# An antibody Fv against a bacterial DUF2237 protein

The target was a bacterial protein containing a DUF2237 domain. Its site combined helices and loops, centring on the end of one helix and the loop that follows it. The binder was an antibody Fv with a heavy chain (HC) and a light chain (LC).

Target sequence: MNKESQKNNEHLNVLGQKLEVCSCKPLTGWFRDGYCKYDSNDGGNHSICCIMDDNFLKYSKSQGNDLITPMPMYSFPGLKDGDHWCICLDRWRQALLDGLAPMVILEATNIKVLESVSLEKLKEYQFNKK

Starting design: VH: QVQLQQSGPRLVRPSQTLSLTCAISGDSINTDGAWWSWIRQSPSRGLEWLGRTFLHPVWINEYAVSVKSRITVNPDTSRNQFTLQLNSVTPEDTALYYCARRLVTDDENYGDYWGQGTLVTVSS VL: QSALTQPASVSGSPGQSITISCTGTSSDVGGYNYVTWYQQHPDKAPKVLLYYVNKRPSGVSSRFSGSKSGNTASLTISGLQAEDQADYHCSSYASNDQVVFGGGTKLTVL

Folding the sequences together gives this model.
Amino acid sequence: MNKESQKNNEHLNVLGQKLEVCSCKPLTGWFRDGYCKYDSNDGGNHSICCIMDDNFLKYSKSQGNDLITPMPMYSFPGLKDGDHWCICLDRWRQALLDGLAPMVILEATNIKVLESVSLEKLKEYQFNKK
Amino acid sequence: QVQLQQSGPRLVRPSQTLSLTCAISGDSINTDGAWWSWIRQSPSRGLEWLGRTFLHPVWINEYAVSVKSRITVNPDTSRNQFTLQLNSVTPEDTALYYCARRLVTDDENYGDYWGQGTLVTVSS
Amino acid sequence: QSALTQPASVSGSPGQSITISCTGTSSDVGGYNYVTWYQQHPDKAPKVLLYYVNKRPSGVSSRFSGSKSGNTASLTISGLQAEDQADYHCSSYASNDQVVFGGGTKLTVL
């Protein structure tokens, strides 16, 4: 059975719609399948799909979250400006509190994020695809 | 060195709009991730955060719930300043008003710079 | 109202250590590590002493330290000096993008 097909049909985004892919290049997600899926074993809760920018990346590294340096043992490629990635929700919230939160792709962001961040707030940081 | 210079009226009548300006020197209003805030202080309520504006990557405004229906904080990029407008003031809005800048990536002072304060009295 | 509770006053003698508490809820002090402490001398604007609960800006004496347990943050001033006589305020991030302050504590150095 195609695990990605089954999971996509069962997962919702913050808009109440089918969860869309966040990124396949780089390949993101807790399961490294391109989707910001929620899993209770994911201690970092990588459910928010964001567009990386240099200032967020530098800020997050300064706060102990190095998203720039590759870490092959975790299948983590290192990120650069413009990459889409499922980041740790608490790290997005930390950046939000300091005014450096990256833009969010709502269609690719898991509905579980709404337990911690309102949809109204997420829409302020929304990236709008045409 | 970053400096914040406040200006505006010191007496405002009830029901009118309080308008204050904070001029910035030694830094740019466009500094990415810098918060440009208004805080007030009164004997009865102490320090009270009113709101802020910041650029990352678009201009974002955040306001205290207690004043959200009456407040506007506006950046003015051409004059390198930001303003507070507080509508429909009452004597309860009498306070010492501060503007402040914070930039978390500034290790020296946490980027924490305050204006000199403006005592605003709301009275007829 | 101030959302955070501080003692109205504390006092100590030179050389002593004192602690000022700042108590909130799980929606502010307890839920985030975004507690800031300010020192305010008369007729002056507040000045940051600590941020992120326990971090000191450059130039702030190591006599100032901070901690948090549950919903209560604490500022500790060791080796109390006459110059420490001032008002002390805490603030915290609070849910829904709010910033809340304590009522302030007047420190008297005897």
């Amino acid at each position: 059975m195609n695990k990605e097909s089954q999971k996509n049909n069962e997962h919702l985004n913050v808009l109440g719609q089918k969860l869309e892919v966040c990124s396949c290049k780089p390949l993101t997600g807790w399961f490294r399948d391109g989707y910001c899926k929620y899993d209770s074993n994911d201690g970092g809760n990588h459910s928010i799909c964001c567009i990386m920018d240099d200032n967020f990346l530098k800020y997050s590294k300064s706060q102990g979250n190095d998203l720039i340096t590759p870490m092959p043992m975790y299948s983590f490629p290192g990120l650069k400006d413009g990459d889409h990635w499922c980041i740790c929700l608490d790290r997005w919230r930390q950046a939000l509190l300091d005014g450096l939160a990256p833009m969010v792709i709502l269609e690719a962001t898991n509905i579980k994020v709404l337990e911690s961040v309102s949809l109204e707030k997420l829409k302020e940081y929304q990236f709008n695809k045409k | 060195q970053v400096q914040l210079q406040q200006s505006g009226p010191r007496l405002v009548r009830p029901s009118q709009t309080l308008s204050l300006t904070c001029a910035i020197s030694g830094d740019s209003i466009n500094t990415d991730g810098a918060w440009w805030s208004w805080i007030r202080q009164s004997p009865s309520r102490g320090l009270e955060w009113l709101g802020r504006t910041f650029l990352h990557p678009v201009w974002i405004n955040e306001y205290a719930v207690s004043v959200k229906s009456r407040i506007t904080v506006n950046p003015d990029t051409s004059r390198n300043q930001f303003t507070l407008q507080l509508n429909s003031v009452t004597p309860e809005d009498t306070a010492l008003y501060y503007c402040a800048r914070r930039l978390v990536t500034d290790d020296e002072n946490y980027g924490d710079y305050w204006g000199q304060g403006t005592l605003v009295t709301v009275s007829s | 109202q101030s959302a955070l509770t501080q003692p109205a006053s504390v006092s100590g003698s030179p050389g002593q250590s004192i602690t000022i508490s700042c108590t909130g809820t799980s929606s502010d002090v307890g839920g985030y590590n975004y507690v800031t402490w300010y020192q305010q001398h008369p007729d002056k604007a507040p000045k940051v002493l600590l941020y992120y609960v326990n971090k000191r800006p450059s130039g702030v004496s190591s006599r100032f330290s901070g901690s948090k347990s549950g919903n209560t943050a604490s500022l500790t001033i060791s080796g109390l000096q006459a110059e420490d006589q001032a008002d002390y305020h805490c603030s915290s991030y609070a849910s829904n993008d709010q910033v809340v302050f304590g009522g302030g504590t007047k420190l008297t150095v005897l």

All structures and outcomes here were predicted by computation, and none was measured. Residues are numbered sequentially along each chain, without an antibody numbering scheme.

At the start, HC W35, F54 and V104 and several LC tyrosines gathered around target L97, D98 and G99. The HC's CDR-H2 loop lay along target G99 to M103, while HC E62 and LC D97 formed salt bridges with target K121. Each mutant was built on the best design so far, called the working design, and compared with it.

## Target D98 and the loop beyond it

The first mutant, LC Y52→R, replaced a CDR-L2 tyrosine that rested against target D98 and hydrogen-bonded to it. It was expected to be a far weaker binder and was dropped. No reliable bound structure emerged. Arginine might seem a natural partner for aspartate, but its flexible chain probably could not reproduce the fit of the ring and hydroxyl.

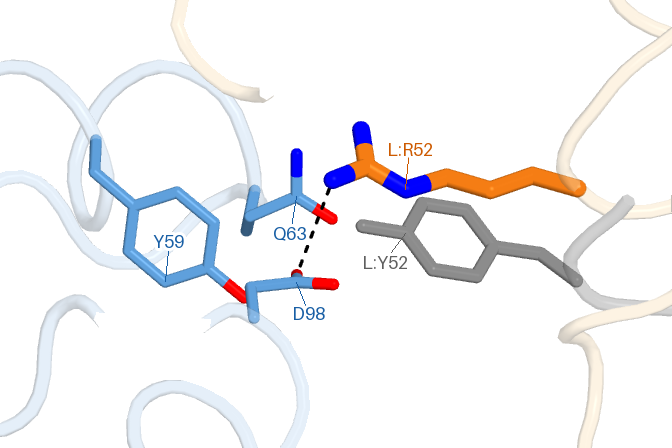
LC Y52→R near target Y59, Q63 and D98, with the old side chain in gray, the new one in orange and target residues in blue. In every panel, a dashed line is a polar contact in that particular model; a bond that most other predictions lack is treated as absent in the text.

HC P57→F changed a CDR-H2 proline that leaned on target M103. The result was a large predicted loss, so the starting design stayed. The Fv could not be placed with confidence, leaving the cause unclear; perhaps this version of the loop could not accommodate the larger ring.

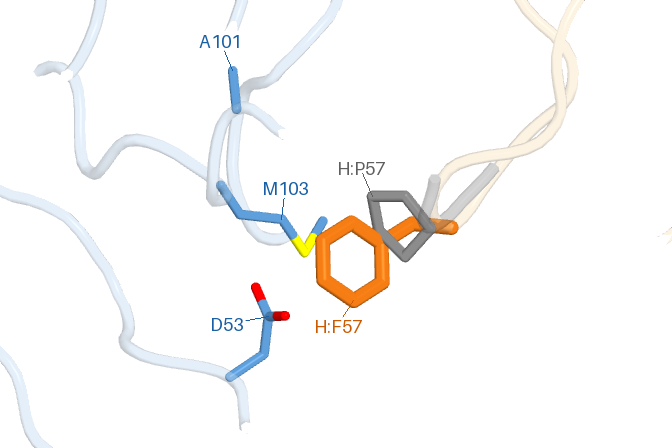
HC P57→F beside target D53, A101 and M103.

HC F54→L/V58→K/E108→S altered a phenylalanine lying against target G99, along with two residues that had no steady contact. The combination was predicted to strengthen binding and became the working design. HC L54 still covered G99, HC K58 reached target E124, and HC S108 stayed out of contact. Nearby, HC W35 lost its packing against target D98 and gained a hydrogen bond to the backbone of target L97. Lysine plausibly suited its acidic neighbour, but no single substitution could be credited.

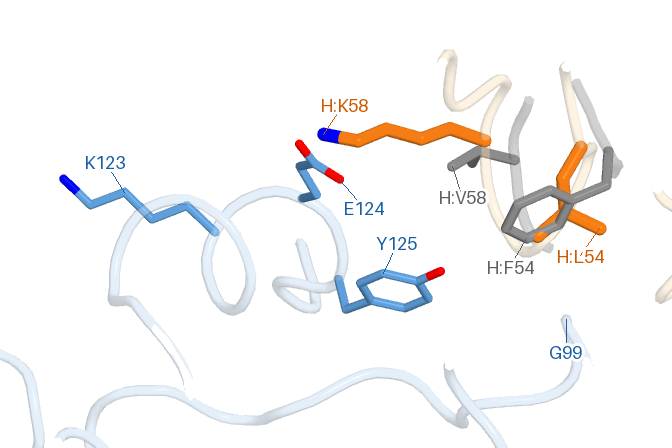
HC F54→L/V58→K with target G99, K123, E124 and Y125.

On this background, HC P57→F again replaced the proline next to target M103. This time it was a predicted gain, and it was carried forward. The phenylalanine also lay against M103, and aromatic rings often pair well with methionine. The contacts alone did not explain the reversal, though the changes at HC 54 and 58 may have let the loop seat the ring.

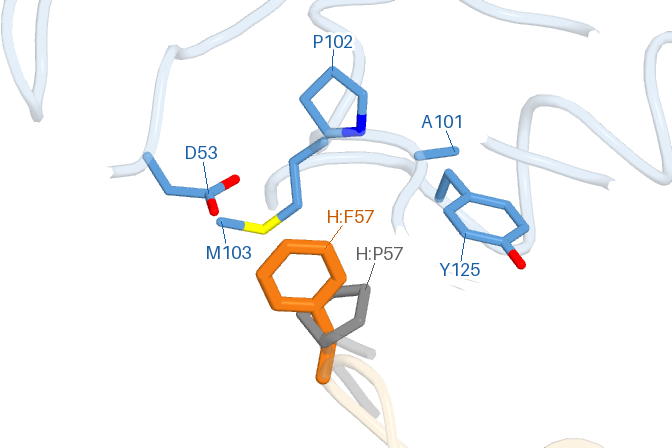
HC P57→F among target D53, A101, P102, M103 and Y125.

## CDR-L3 and target K121

LC D97→Q removed the charge from an aspartate that formed a salt bridge with target K121. The substitution was predicted to weaken binding and was not kept. Glutamine still touched the lysine, suggesting that the attraction between opposite charges mattered more than contact alone.

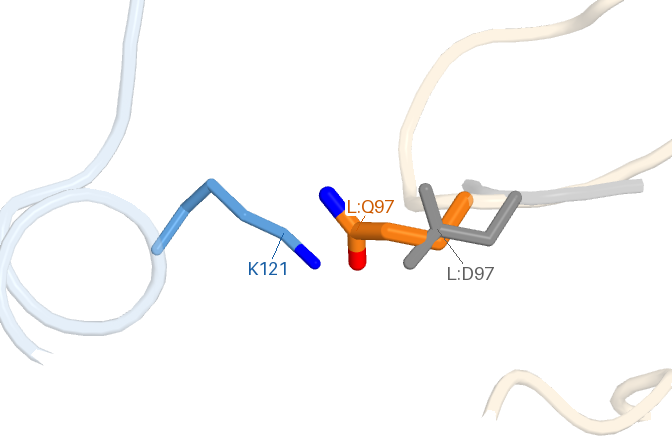
LC D97→Q next to target K121.

## CDR-H1 and CDR-H3

In HC D32→H/G33→Y/R102→V, the original aspartate hydrogen-bonded to target N55 while sitting near the like charge of target D53. The glycine grazed target D98, G99 and L100, and the arginine had no lasting contact. This mutant was predicted to destabilize the complex greatly and was discarded. It gave no dependable pose. A lost hydrogen bond or crowding by tyrosine could have been responsible, but the effects could not be separated.

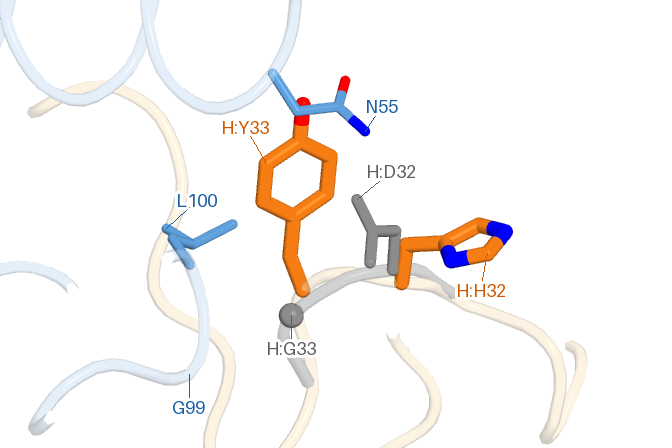
HC D32→H/G33→Y near target N55, G99 and L100.

HC R102→Y changed only that CDR-H3 arginine, which had no steady partner on the target. It was predicted to be harmless but no improvement, so arginine stayed. The tyrosine did hydrogen-bond to target D98. That acid already had a partner in LC Y52, so another bond may have added little.

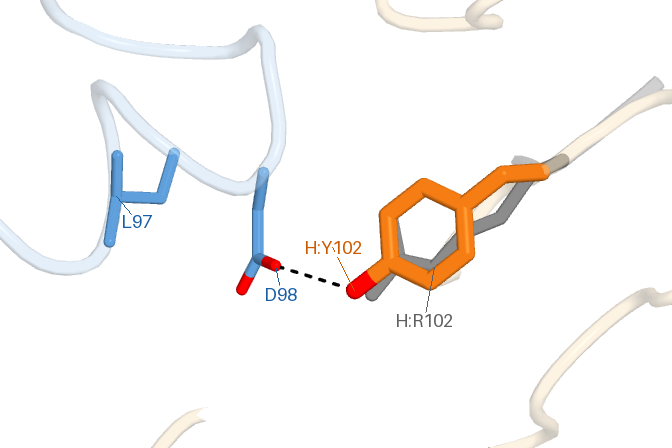
HC R102→Y with target L97 and D98.

HC D32→N put a neutral amide in place of the acid that bonded to target N55 and lay near target D53. A weaker binder was expected, and aspartate was retained. Asparagine only brushed target N55 and L100. Any relief from charge repulsion apparently failed to repay the lost hydrogen bond.

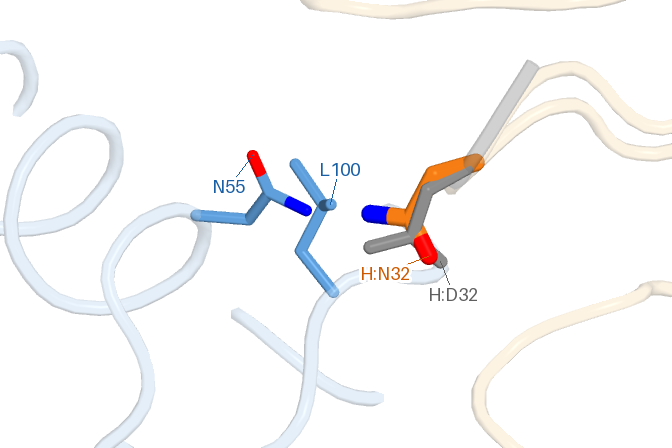
HC D32→N beside target N55 and L100.

The next mutant joined HC D32→W/R102→N with LC Y34→L. Besides the partner of target N55 and the unengaged arginine, it replaced a tyrosine that lay against target L97 and D98 and hydrogen-bonded to the backbone of target Q94. The set was predicted to be very harmful and was rejected. No trustworthy arrangement of the complex was found. Tryptophan may have been too bulky, and leucine lacks the tyrosine's hydroxyl, but neither explanation was isolated.

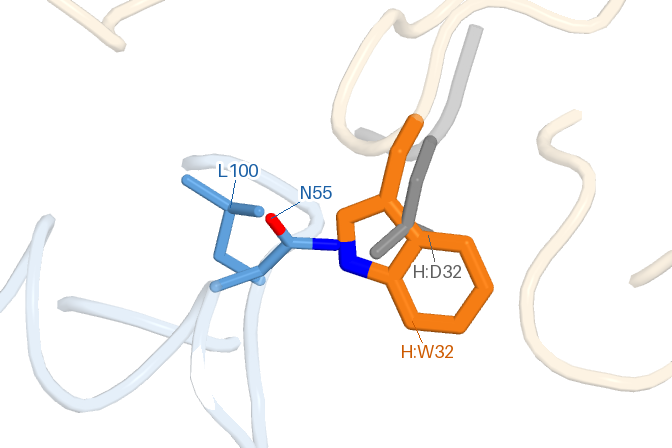
HC D32→W with target N55 and L100.

HC D32→E kept the charge of the aspartate bonded to target N55 but lengthened it by one carbon. This brought a predicted loss, and the working design stood. Like asparagine, glutamate merely skimmed target N55 and L100. Together, these two mutants suggested that the hydrogen bond needed both aspartate's charge and its short reach.

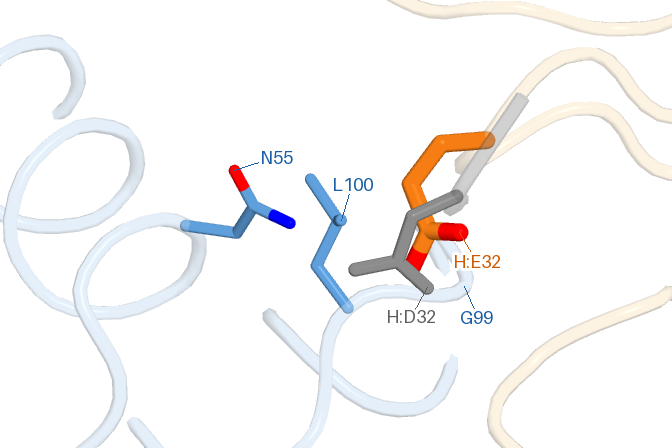
HC D32→E near target N55, G99 and L100.

## CDR-H2 and the light chain contacts

HC R52→N shortened an arginine that only just reached target L97. Predicted binding was essentially unchanged, and the substitution was not adopted. Asparagine made no steady contact, consistent with a minor role for this position. HC D32 also no longer sat close to target D53, without evident benefit.

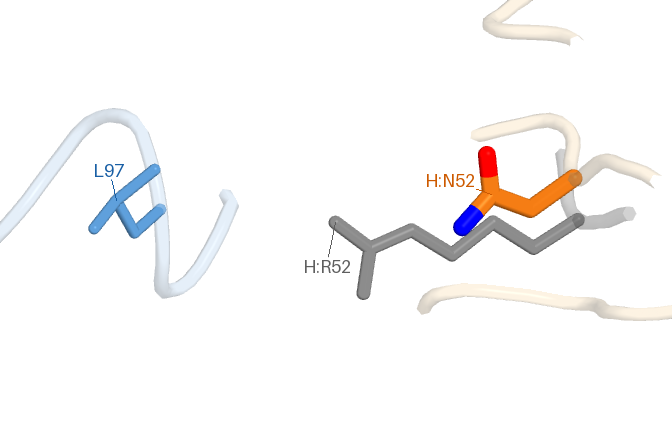
HC R52→N beside target L97.

HC L54→I/F57→K/K58→G changed the residues resting on target G99, M103 and E124, respectively. The trio was predicted to destabilize the complex and was set aside. Isoleucine kept the G99 contact, and lysine kept M103 while adding a salt bridge to target D53. However, glycine lost E124, and HC H56 stopped packing against target A101. Lost packing and a more flexible loop may have outweighed the new charge pair.

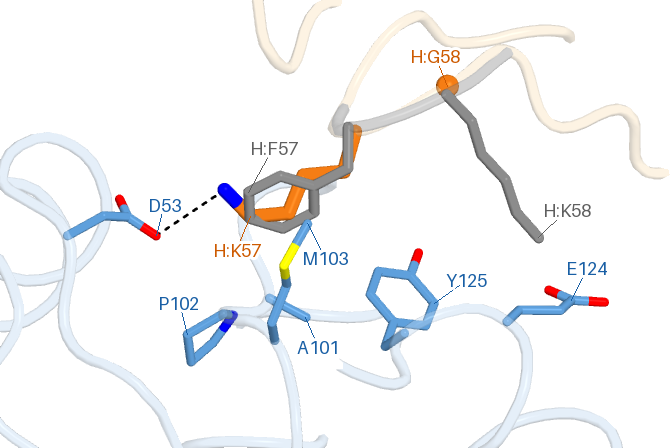
HC F57→K/K58→G with target D53, A101, M103 and E124 among the residues drawn.

Another mutant combined HC L54→D with LC Y52→H/D97→E. The leucine had covered target G99, the tyrosine had packed against and bonded to target D98, and the aspartate had paired with target K121. Binding was predicted to weaken sharply, so none was kept.

HC D54 scarcely reached G99, LC H52 kept the hydrogen bond without the packing, and LC E97 touched K121 without a salt bridge. HC W35 also lost its bond to the target L97 backbone. These setbacks probably added up, although their shares were unknown.

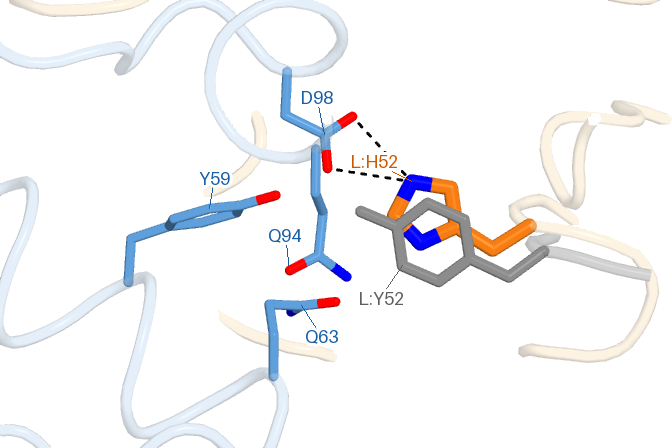
LC Y52→H among target Y59, Q63, Q94 and D98.

HC H56→R replaced a histidine that sat against target L100 and A101 and hydrogen-bonded to the A101 backbone. The mutant was expected to be a stronger binder and became the working design. Arginine formed a salt bridge with target D53, bonded to the backbones of L100 and A101, and still lay along L100. Its long chain and charged, hydrogen-donating tip likely let it serve the acid and the loop at once.

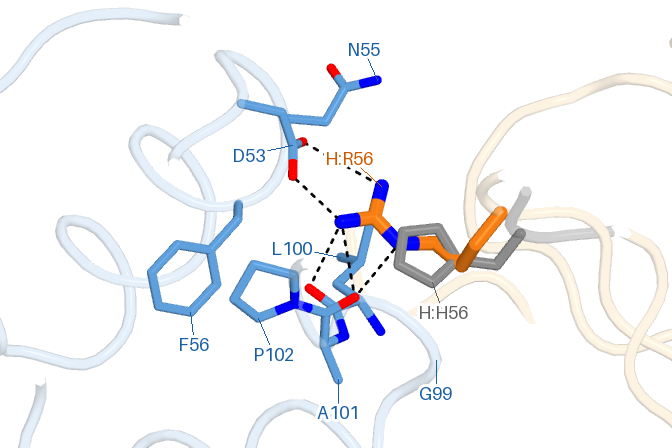
HC H56→R with target D53, N55, L100, A101 and their neighbours.

HC R56→H/F57→K came with LC Y93→F. This exchanged the arginine linking target D53 to the loop, the phenylalanine now lying on target P102 and M103, and a tyrosine against target L97. The combination was predicted to be harmful and went no further.

HC H56 hydrogen-bonded to D53 but lacked arginine's salt bridge and backbone bonds. HC K57 touched D53 and M103 but not P102, while LC F93 kept L97. HC K58 shifted from target E124 to target M103 and the backbone of target Q126. The CDR-H2 changes seemed the likelier cause, though the LC substitution was never tested alone.

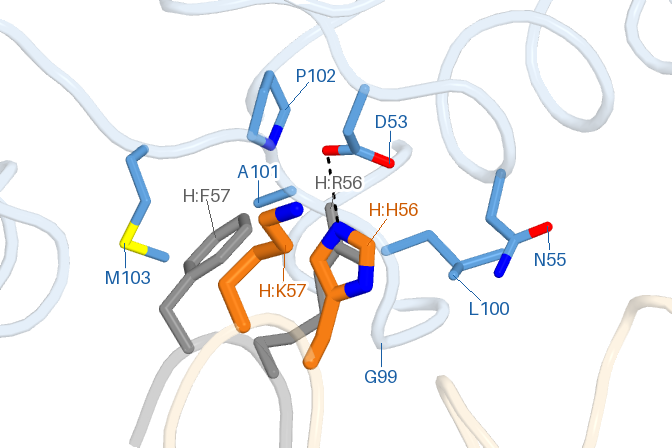
HC R56→H/F57→K near target D53, N55 and the G99 to M103 loop.

## CDR-H3 beside the site

HC L103→S put a small polar residue in place of a leucine with no regular target contact. It was predicted to be neutral, and leucine was left in place. Serine did not engage the target either, which probably explained the indifference.

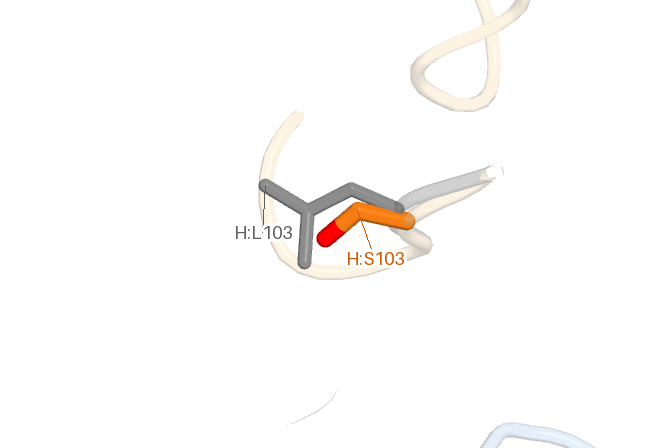
HC L103→S, with no target residue close enough to be drawn.

## What this target wants from a binder

The best design overall carried HC F54→L/H56→R/P57→F/V58→K/E108→S and an unchanged LC. It was expected to be a far stronger binder than the start, and its interface was modelled with confidence.

Final design: VH: QVQLQQSGPRLVRPSQTLSLTCAISGDSINTDGAWWSWIRQSPSRGLEWLGRTLLRFKWINEYAVSVKSRITVNPDTSRNQFTLQLNSVTPEDTALYYCARRLVTDDSNYGDYWGQGTLVTVSS VL: QSALTQPASVSGSPGQSITISCTGTSSDVGGYNYVTWYQQHPDKAPKVLLYYVNKRPSGVSSRFSGSKSGNTASLTISGLQAEDQADYHCSSYASNDQVVFGGGTKLTVL

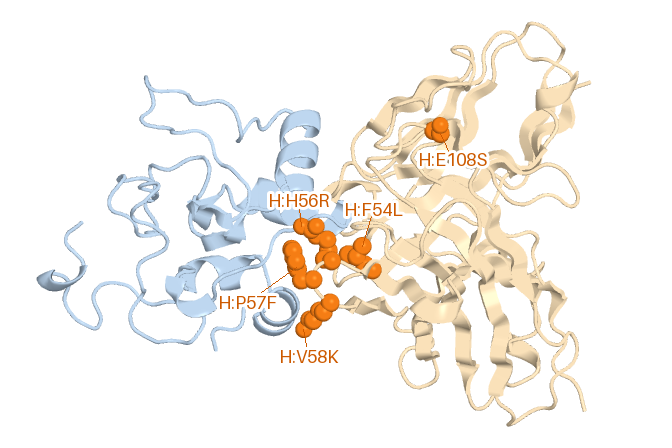
The whole final complex, with the target in pale blue, the binder in pale orange and side chains that differ from the start as orange spheres.

The predictions favored a CDR-H2 that followed the target's loop closely: arginine at HC 56 for target D53 and the L100 and A101 backbone, and phenylalanine at HC 57 over target P102 and M103. That ring helped only after HC F54→L/V58→K/E108→S, a set that placed leucine on target G99 and lysine by target E124.

Around target L97 and D98, the favored design kept HC W35, HC V104 and the tyrosines at LC 34, 52 and 93, although only LC 52 was probed alone. The predictions also preferred short acids at HC 32, for target N55, and at LC 97, which shared target K121 with HC E62.

They argued against arginine at LC 52, neutralizing either aspartate, or lengthening the one at HC 32. Lysine at HC 57 and bulky residues in CDR-H1 appeared only in combinations with predicted losses, while single substitutions at HC 52, 102 and 103 made little difference. A new polar contact did not guarantee a predicted gain; the clearest success added one while keeping its hold on the target's backbone.